The starting design is a 94-residue helical minibinder that lies across strands and loops of its target, serine O-acetyltransferase from Dysgonomonas (the sequence may cover just one domain). Nothing here was measured, and every structure and outcome is a computed prediction.

Target: MGNILSIIYSNKLLLFIHTSNIGGGLFIQHGHSTRIEAESIGENCQIWHNVTIGKKFSGGMRPRIGNNVKICTGACVLGDIHIGDNVTVGANAVVLSHIPDNCIAVGIPARIINNKE

Starting binder: HSHEEILRKVKGNPRAKKEVFLVLLKDFSKDKKKLREILKELKKEDGESGLSEKTIDKIVNDVSSGKELNASDYEFKASNKFMKIFLEIIESKN

Predicted complex (target, then binder):
């Protein structure tokens, strides 16, 4: 059963977490201007500042994030998509599609780079 | 929120606009009629894009077939206005 990590609040941080199913070990780097509205987040993920995770549209499903995922500064992960285990989402990438395990996704729209072996 | 983020990320990048547009259309790949409705409404709302009925037919067929989509294969301009109108249209269809 996953644990819900506590939310740190401040006027300057503007960090929003609206995800009830979060695995252990979530590490939020800096955290400012970050909105985390995933359907689920796995274990040992790292999320930087200026990150947006959420729906593509108001009636849609939220992303499912796997284990050991890194979501770098400024990245957007949007929609009814699955981010596989051991994925790195590069800075400022816009992810709108499923990302398989063990990939690096970069760019706008994000493209997969298979080099995490 | 997501509309504003997408618009900000693609601002100043014409190729990214076209590519993001094509990726988002894939969400409707199994409904040719809705795809066509979205594109026809978009053409009507943004007459400056150069989006023709012939290009719409090609996009609908290519998206529905699961074909790999290359932005350079389609004749139209995806301005900031085009993208904003498009995002509003697909929001209303979901």
């Amino acid at each position: 059963m996953g644990n819900i990590l506590s939310i740190i609040y401040s006027n300057k941080l503007l960090l929003f977490i609206h995800t009830s199913n979060i695995g252990g070990g979530l590490f939020i780097q800096h955290g400012h201007s970050t909105r985390i509205e995933a359907e689920s987040i796995g274990e040992n993920c790292q999320i930087w500042h200026n990150v947006t995770i959420g729906k593509k549209f108001s009636g849609g499903m939220r992303p499912r994030i796997g284990n050991n995922v890194k979501i770098c500064t400024g990245a957007c992960v949007l929609g009814d998509i699955h981010i596989g285990d051991n994925v790195t989402v590069g800075a400022n990438a816009v992810v709108l599609s499923h990302i398989p395990d063990n990939c690096i996704a970069v760019g706008i729209p994000a493209r997969i780079i298979n080099n995490k072996e | 929120h997501s509309h504003e983020e997408i618009l900000r990320k693609v601002k100043g990048n014409p190729r990214a606009k076209k590519e993001v547009f094509l990726v988002l259309l894939k969400d409707f790949s199994k409904d040719k009629k809705k795809l066509r409705e979205i594109l026809k409404e978009l053409k009507k709302e943004d007459g400056e894009s150069g989006l023709s009925e012939k290009t719409i037919d090609k996009i609908v067929n290519d998206v529905s077939s699961g074909k790999e989509l290359n932005a350079s294969d389609y004749e139209f301009k995806a301005s900031n206005k085009f993208m904003k109108i498009f995002l509003e249209i697909i929001e209303s269809k979901n």

The binder's N-terminus and first helix rest on the target's Thr52, Cys76, Leu78 and Val94. Its second helix covers the target's Leu96, Ile108 and Pro109 and reaches Lys56, while its C-terminal end meets Phe57 and Ser58. Mutations always refer to the binder.

The first step makes S2I and E41K. Ser2 hydrogen-bonds to the backbone of the target's Lys55 and touches Lys56 and Leu78; Glu41 has no steady target contact. The variant scores level with the start and is set aside. Ile2 lies against the same target residues without the hydrogen bond, so nonpolar contact may offset the loss. Lys41 stays off the interface.

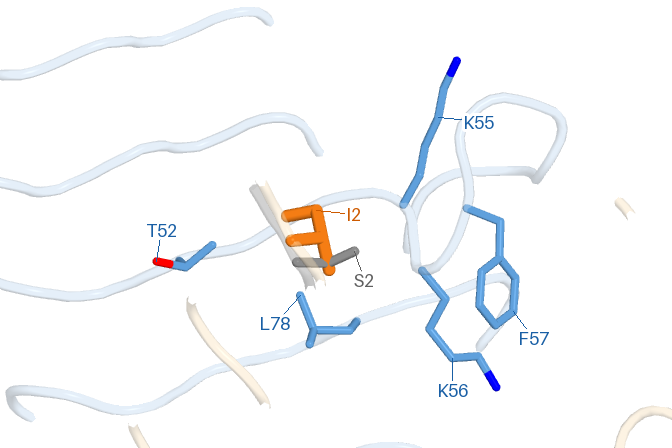
S2I near the target's Lys55, Lys56 and Leu78, with the old side chain gray, the new one orange and target residues blue. The close-ups each come from a single predicted structure, whose polar contacts are dashed; only those that persist from model to model count as bonds in the text.

Next come E5R and N94F, where Glu5 rests on the target's Thr52 and Asn94 on its Phe57. Again the design scores about even, and the start remains the running best. Arg5 hydrogen-bonds to Thr52 and reaches Cys76, and Phe94 stays on Phe57, but the added contacts bring no evident benefit.

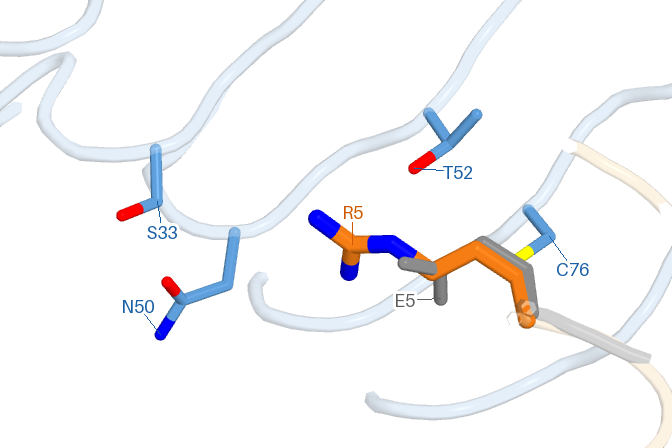
E5R beside the target's Thr52 and Cys76.

S2N and L69P change the serine bonded to the target's Lys55 backbone and a loop leucine with no lasting target contact. This design scores above the start and becomes the running best, carrying both mutations forward. Asn2 keeps the hydrogen bond and the Leu78 contact; Pro69 stays clear of the target. The amide may fit better, or proline may stiffen its loop, but the two cannot be separated. In this model the binder's Glu19 also pairs with the target's Arg111, His3 bonds to the Lys56 backbone, and Ile90 touches Phe57.

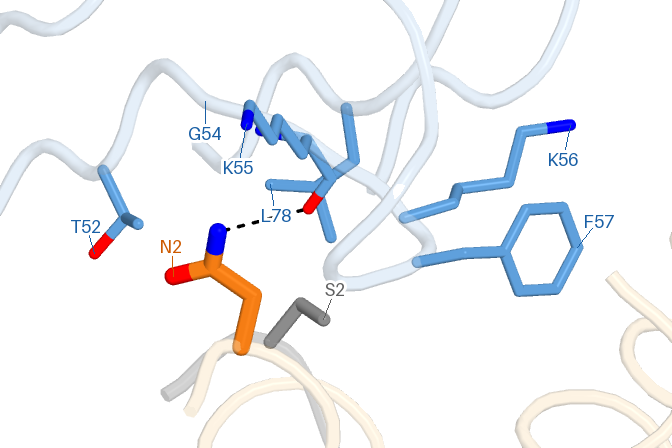
S2N among the target's Lys55, Lys56 and Leu78.

The following step pairs E19Y with E91S. Glu19 lies on the target's Pro109 and forms a salt bridge with Arg111, while Glu91 hydrogen-bonds to Ser58, including its backbone. The pair scores below the running best. Tyr19 keeps only Pro109, and the short Ser91 merely grazes Phe57. Losing polar links in both places is the likely cost.

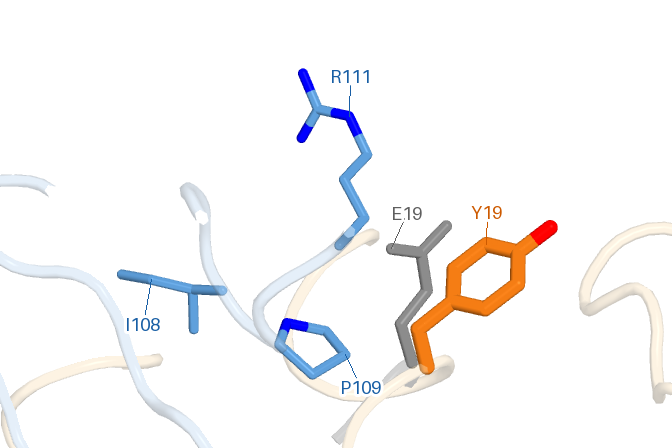
E19Y next to the target's Pro109 and Arg111.

N2T, E19W and E91Y replace the residues bonded to the target's Lys55, Arg111 and Ser58, respectively. The result scores far below the running best. Thr2 bonds to the backbone of Lys55 and Lys56, though His3 loses its Lys56 bond. Trp19 sits on Pro109, and Tyr91 on Phe57 and Ser58. The rings offer surface contact, but this seems a poor substitute for the acids' polar bonds.

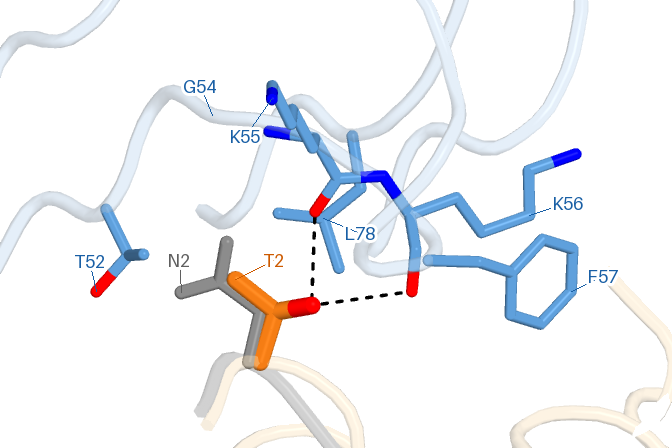
N2T with the target's Lys55, Lys56 and Leu78.

In the next step, E19I changes the partner of the target's Arg111, and L24R changes a leucine lying against the target's Lys56 and Leu96. This variant scores far below the running best, and its position on the target is too uncertain to read contacts from. Plausibly, arginine is unwelcome between a lysine and a leucine, and isoleucine cannot replace a salt bridge.

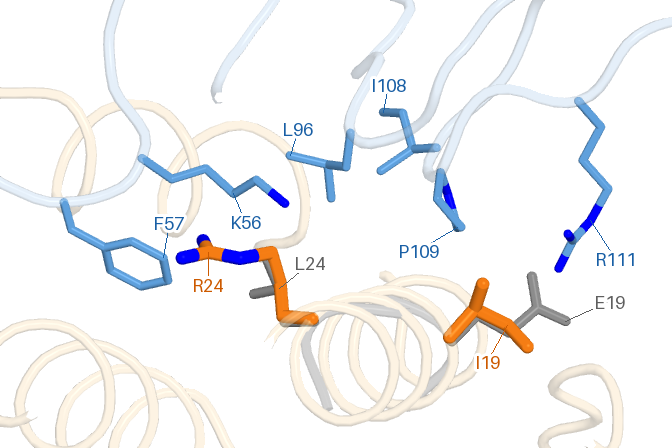
E19I and L24R laid onto the earlier design's pose, near the target's Lys56, Leu96, Pro109 and Arg111.

V10M, V20F and N94I follow. Val10 just brushes the target's Ile108, Val20 sits on Ile108 and Pro109, and Asn94 touches Phe57. Together they score far below the running best. Met10 settles on Ile108 and Ile94 keeps Phe57, but Phe20 shifts to Leu96. The binder's Leu24 loses Leu96, and its Lys9 loses the target's Asn92 and Val94. Extra bulk may be pushing the helices out of place.

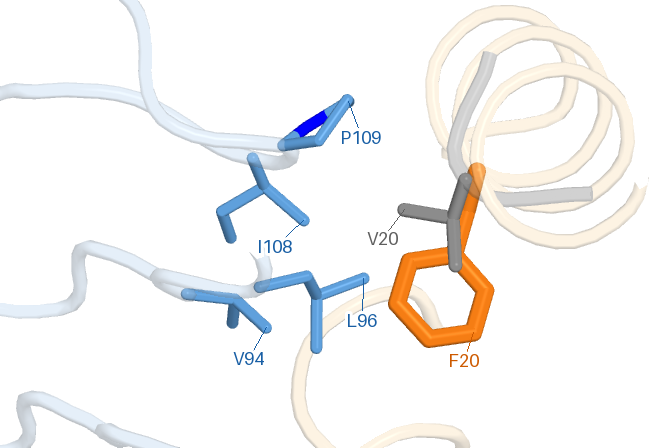
V20F among the target's Leu96, Ile108 and Pro109.

K9R comes with E19F. Lys9 hydrogen-bonds to the target's Asn92 and Gly74 backbone while lying along Cys76 and Val94; Glu19 meets Pro109 and Arg111. The design scores below the running best. Arg9 keeps most of these partners but trades Asn92 for the Asn50 backbone, and Phe19 keeps only Pro109. The missing salt bridge could explain the drop, so arginine's share is unclear.

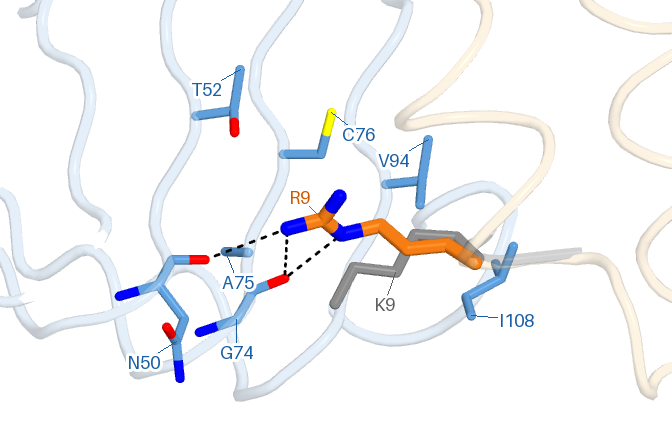
K9R near the target's Asn50, Gly74, Cys76 and Val94.

Another step combines K9E, E19L and I90L, at residues that meet the target's Gly74 and Asn92, its Arg111, and its Phe57, respectively. It scores far below the running best, with no reliable placement on the target. Glutamate cannot donate hydrogen bonds as lysine does and would probably be repelled by the Gly74 carbonyl. Leu19 also removes the charge facing Arg111.

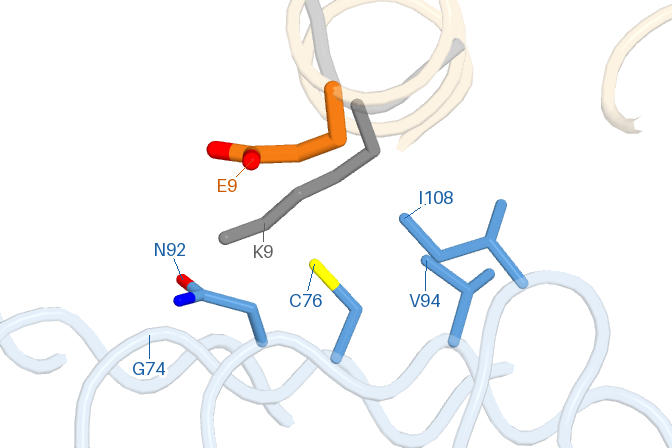
K9E laid onto the earlier design's pose, near the target's Gly74, Cys76 and Asn92.

A16T and V23A alter the second helix, where Ala16 touches the target's Ile108 and Val23 covers its Leu96 and Pro109. The variant scores far below the running best and cannot be placed with confidence. Threonine may crowd a close contact or weaken the helix, and alanine may leave a gap; either could be responsible.

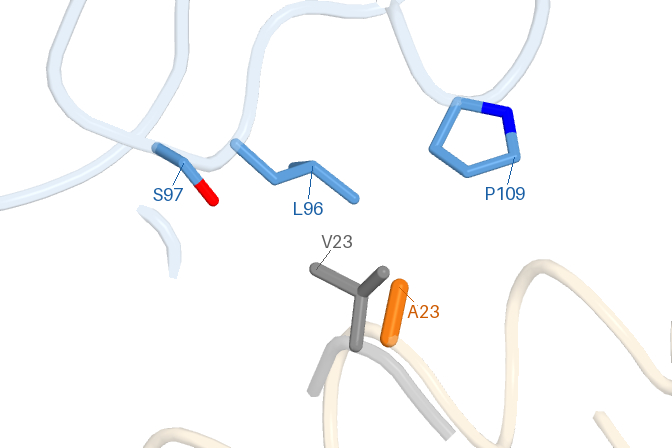
V23A laid onto the earlier design's pose, by the target's Leu96, Ser97 and Pro109.

Then come E5V, F28L and I90L. Glu5 touches the target's Thr52, Phe28 has no steady partner there, and Ile90 touches Phe57. The design scores on a par with the running best and is not kept. Val5 only skims Thr52 and Cys76, Leu28 stays away, and Leu90 holds Phe57, joined by the binder's Leu87. His3 loses its Lys56 bond, which thus seems dispensable. This also suggests that I90L was not the main trouble when combined with K9E and E19L.

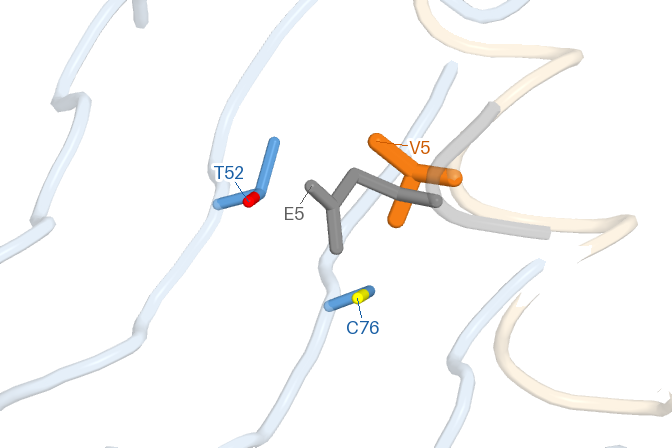
E5V beside the target's Thr52 and Cys76.

A16P, L24F and I90T change residues resting on the target's Ile108, its Lys56 and Leu96, and its Phe57, respectively. The combination scores below the running best. All these contacts survive, and the binder's Phe24, Asp27 and Phe28 now touch Phe57 too, with Asp27 also pressing against Lys56. The contacts do not explain the decline, though proline could disturb the helix.

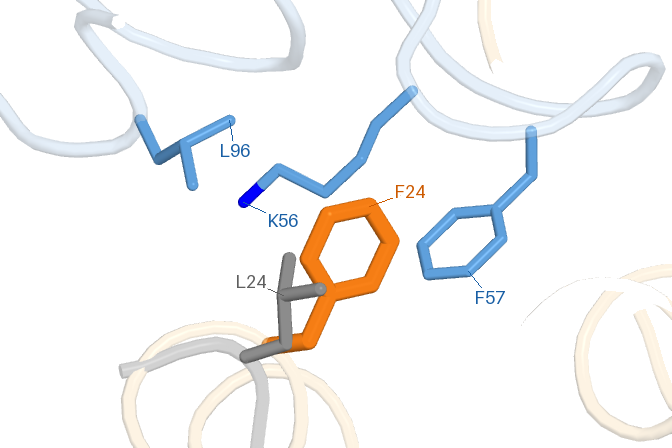
L24F among the target's Lys56, Phe57 and Leu96.

The next mutations are N2Y, V20L and E91H. Asn2 bonds to the target's Lys55 backbone, Val20 covers Ile108 and Pro109, and Glu91 bonds to Ser58. This set scores far below the running best. Tyr2 lies against Thr52, Lys55 and Leu78 without the hydrogen bond, Leu20 keeps only Pro109, and His91 scarcely reaches Phe57 and Ser58. The binder's His3 and Leu24 also lose Lys56, and Lys9 loses Val94, suggesting a poorer fit across the face.

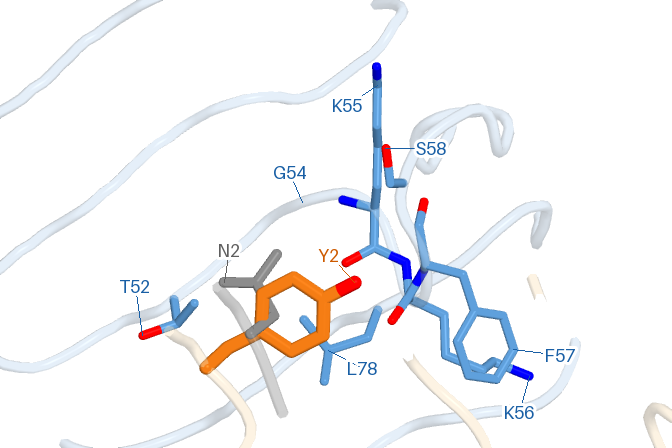
N2Y near the target's Thr52, Lys55 and Leu78.

D27N and N94G act on the binder's salt bridge to the target's Lys56 and its terminal contact with Phe57. They score below the running best. Asn27 makes only faint contact with Lys56, Gly94 leaves the target, and His3 loses its bond. Since asparagine nearly matches aspartate in shape, the lost charge is a likely cause, though glycine may contribute.

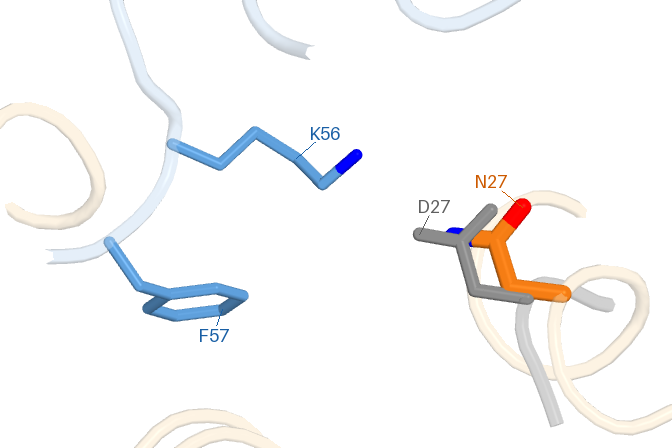
D27N beside the target's Lys56 and Phe57.

K9M, V10A and D27E are tried together. Lys9 bonds to the target's Gly74 and Asn92, Val10 brushes Ile108, and Asp27 pairs with Lys56. The variant scores far below the running best. Glu27 preserves its salt bridge and Ala10 still grazes Ile108. Met9 touches Cys76, Asn92, Val94 and Ile108 but makes no hydrogen bonds, while the binder's His3 and Glu19 lose their polar links. Removal of lysine's amino group is the leading suspect.

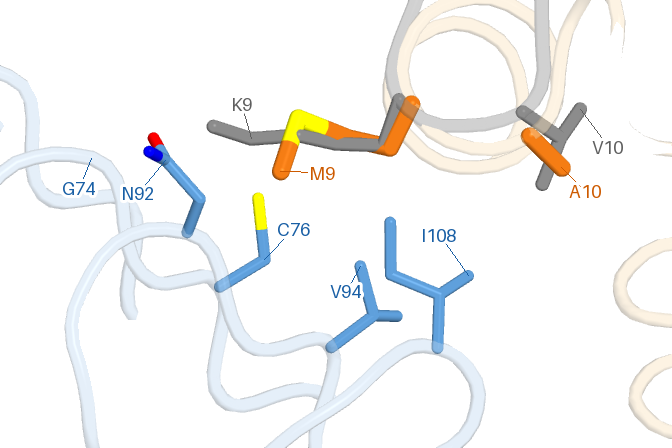
K9M and V10A near the target's Gly74, Asn92, Val94 and Ile108.

H1D, V23E and E91D change a histidine with no steady target contact, the valine on the target's Leu96 and Pro109, and the glutamate bonded to its Ser58. The design scores above the running best, and all three mutations are kept. Asp1 touches Phe57 and hydrogen-bonds to Ser58, while Asp91 retains the Ser58 bonds. Glu23 still covers Leu96 and Pro109 but adds a hydrogen bond to Ser97 and a salt bridge to Arg111. The binder's Glu68 also pairs with Arg111, and Asp27 gains Phe57. Adding polar bonds while preserving nonpolar contact probably helps, though no mutation is isolated.

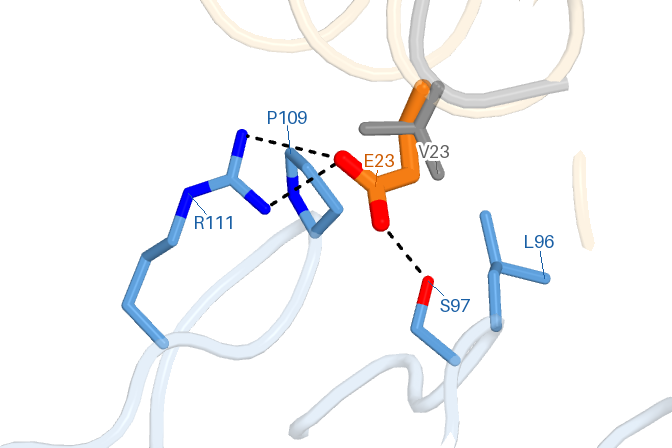
V23E among the target's Leu96, Ser97, Pro109 and Arg111.

This design, carrying H1D, S2N, V23E, L69P and E91D, is the overall best and scores above the start.

Final binder: DNHEEILRKVKGNPRAKKEVFLELLKDFSKDKKKLREILKELKKEDGESGLSEKTIDKIVNDVSSGKEPNASDYEFKASNKFMKIFLEIIDSKN

In its confidently predicted interface, Asn2 also hydrogen-bonds to the target's Arg35. Glu19 stays on Pro109, with Glu23 and Glu68 now supplying the salt bridges to Arg111. The binder's Lys26 sits near that arginine, a possible source of repulsion.

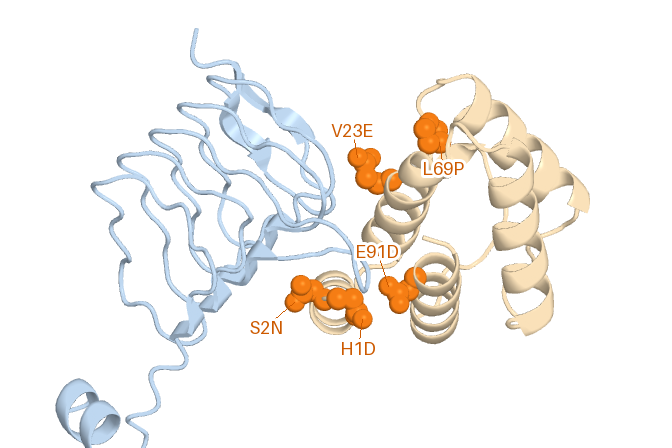
The whole final complex, with the target pale blue, the binder pale orange and side chains that differ from the start as orange spheres.

The predictions favor a binder that surrounds the target's nonpolar patches with well-placed polar groups, although every step changed several residues, so each assignment is an inference. They favor lysine at binder position 9 for the target's Gly74 and Asn92, and a small polar residue such as asparagine at 2 for the Lys55 backbone. Acids suit 27, facing Lys56; 1 and 91, facing Ser58; and 19, 23 and 68, around Arg111. Alanine at 16, valine at 20 and leucine at 24 fit the surface formed by Leu96, Ile108 and Pro109, with isoleucine at 6 on Leu78 and isoleucine or leucine at 90 on Phe57. Position 5 looks tolerant. The changes to avoid are those seen in poorer designs: nonpolar or aromatic residues at 19, loss of the charge at 9, 27 or 91, extra bulk at 16, 20 or 24, and alanine at 23.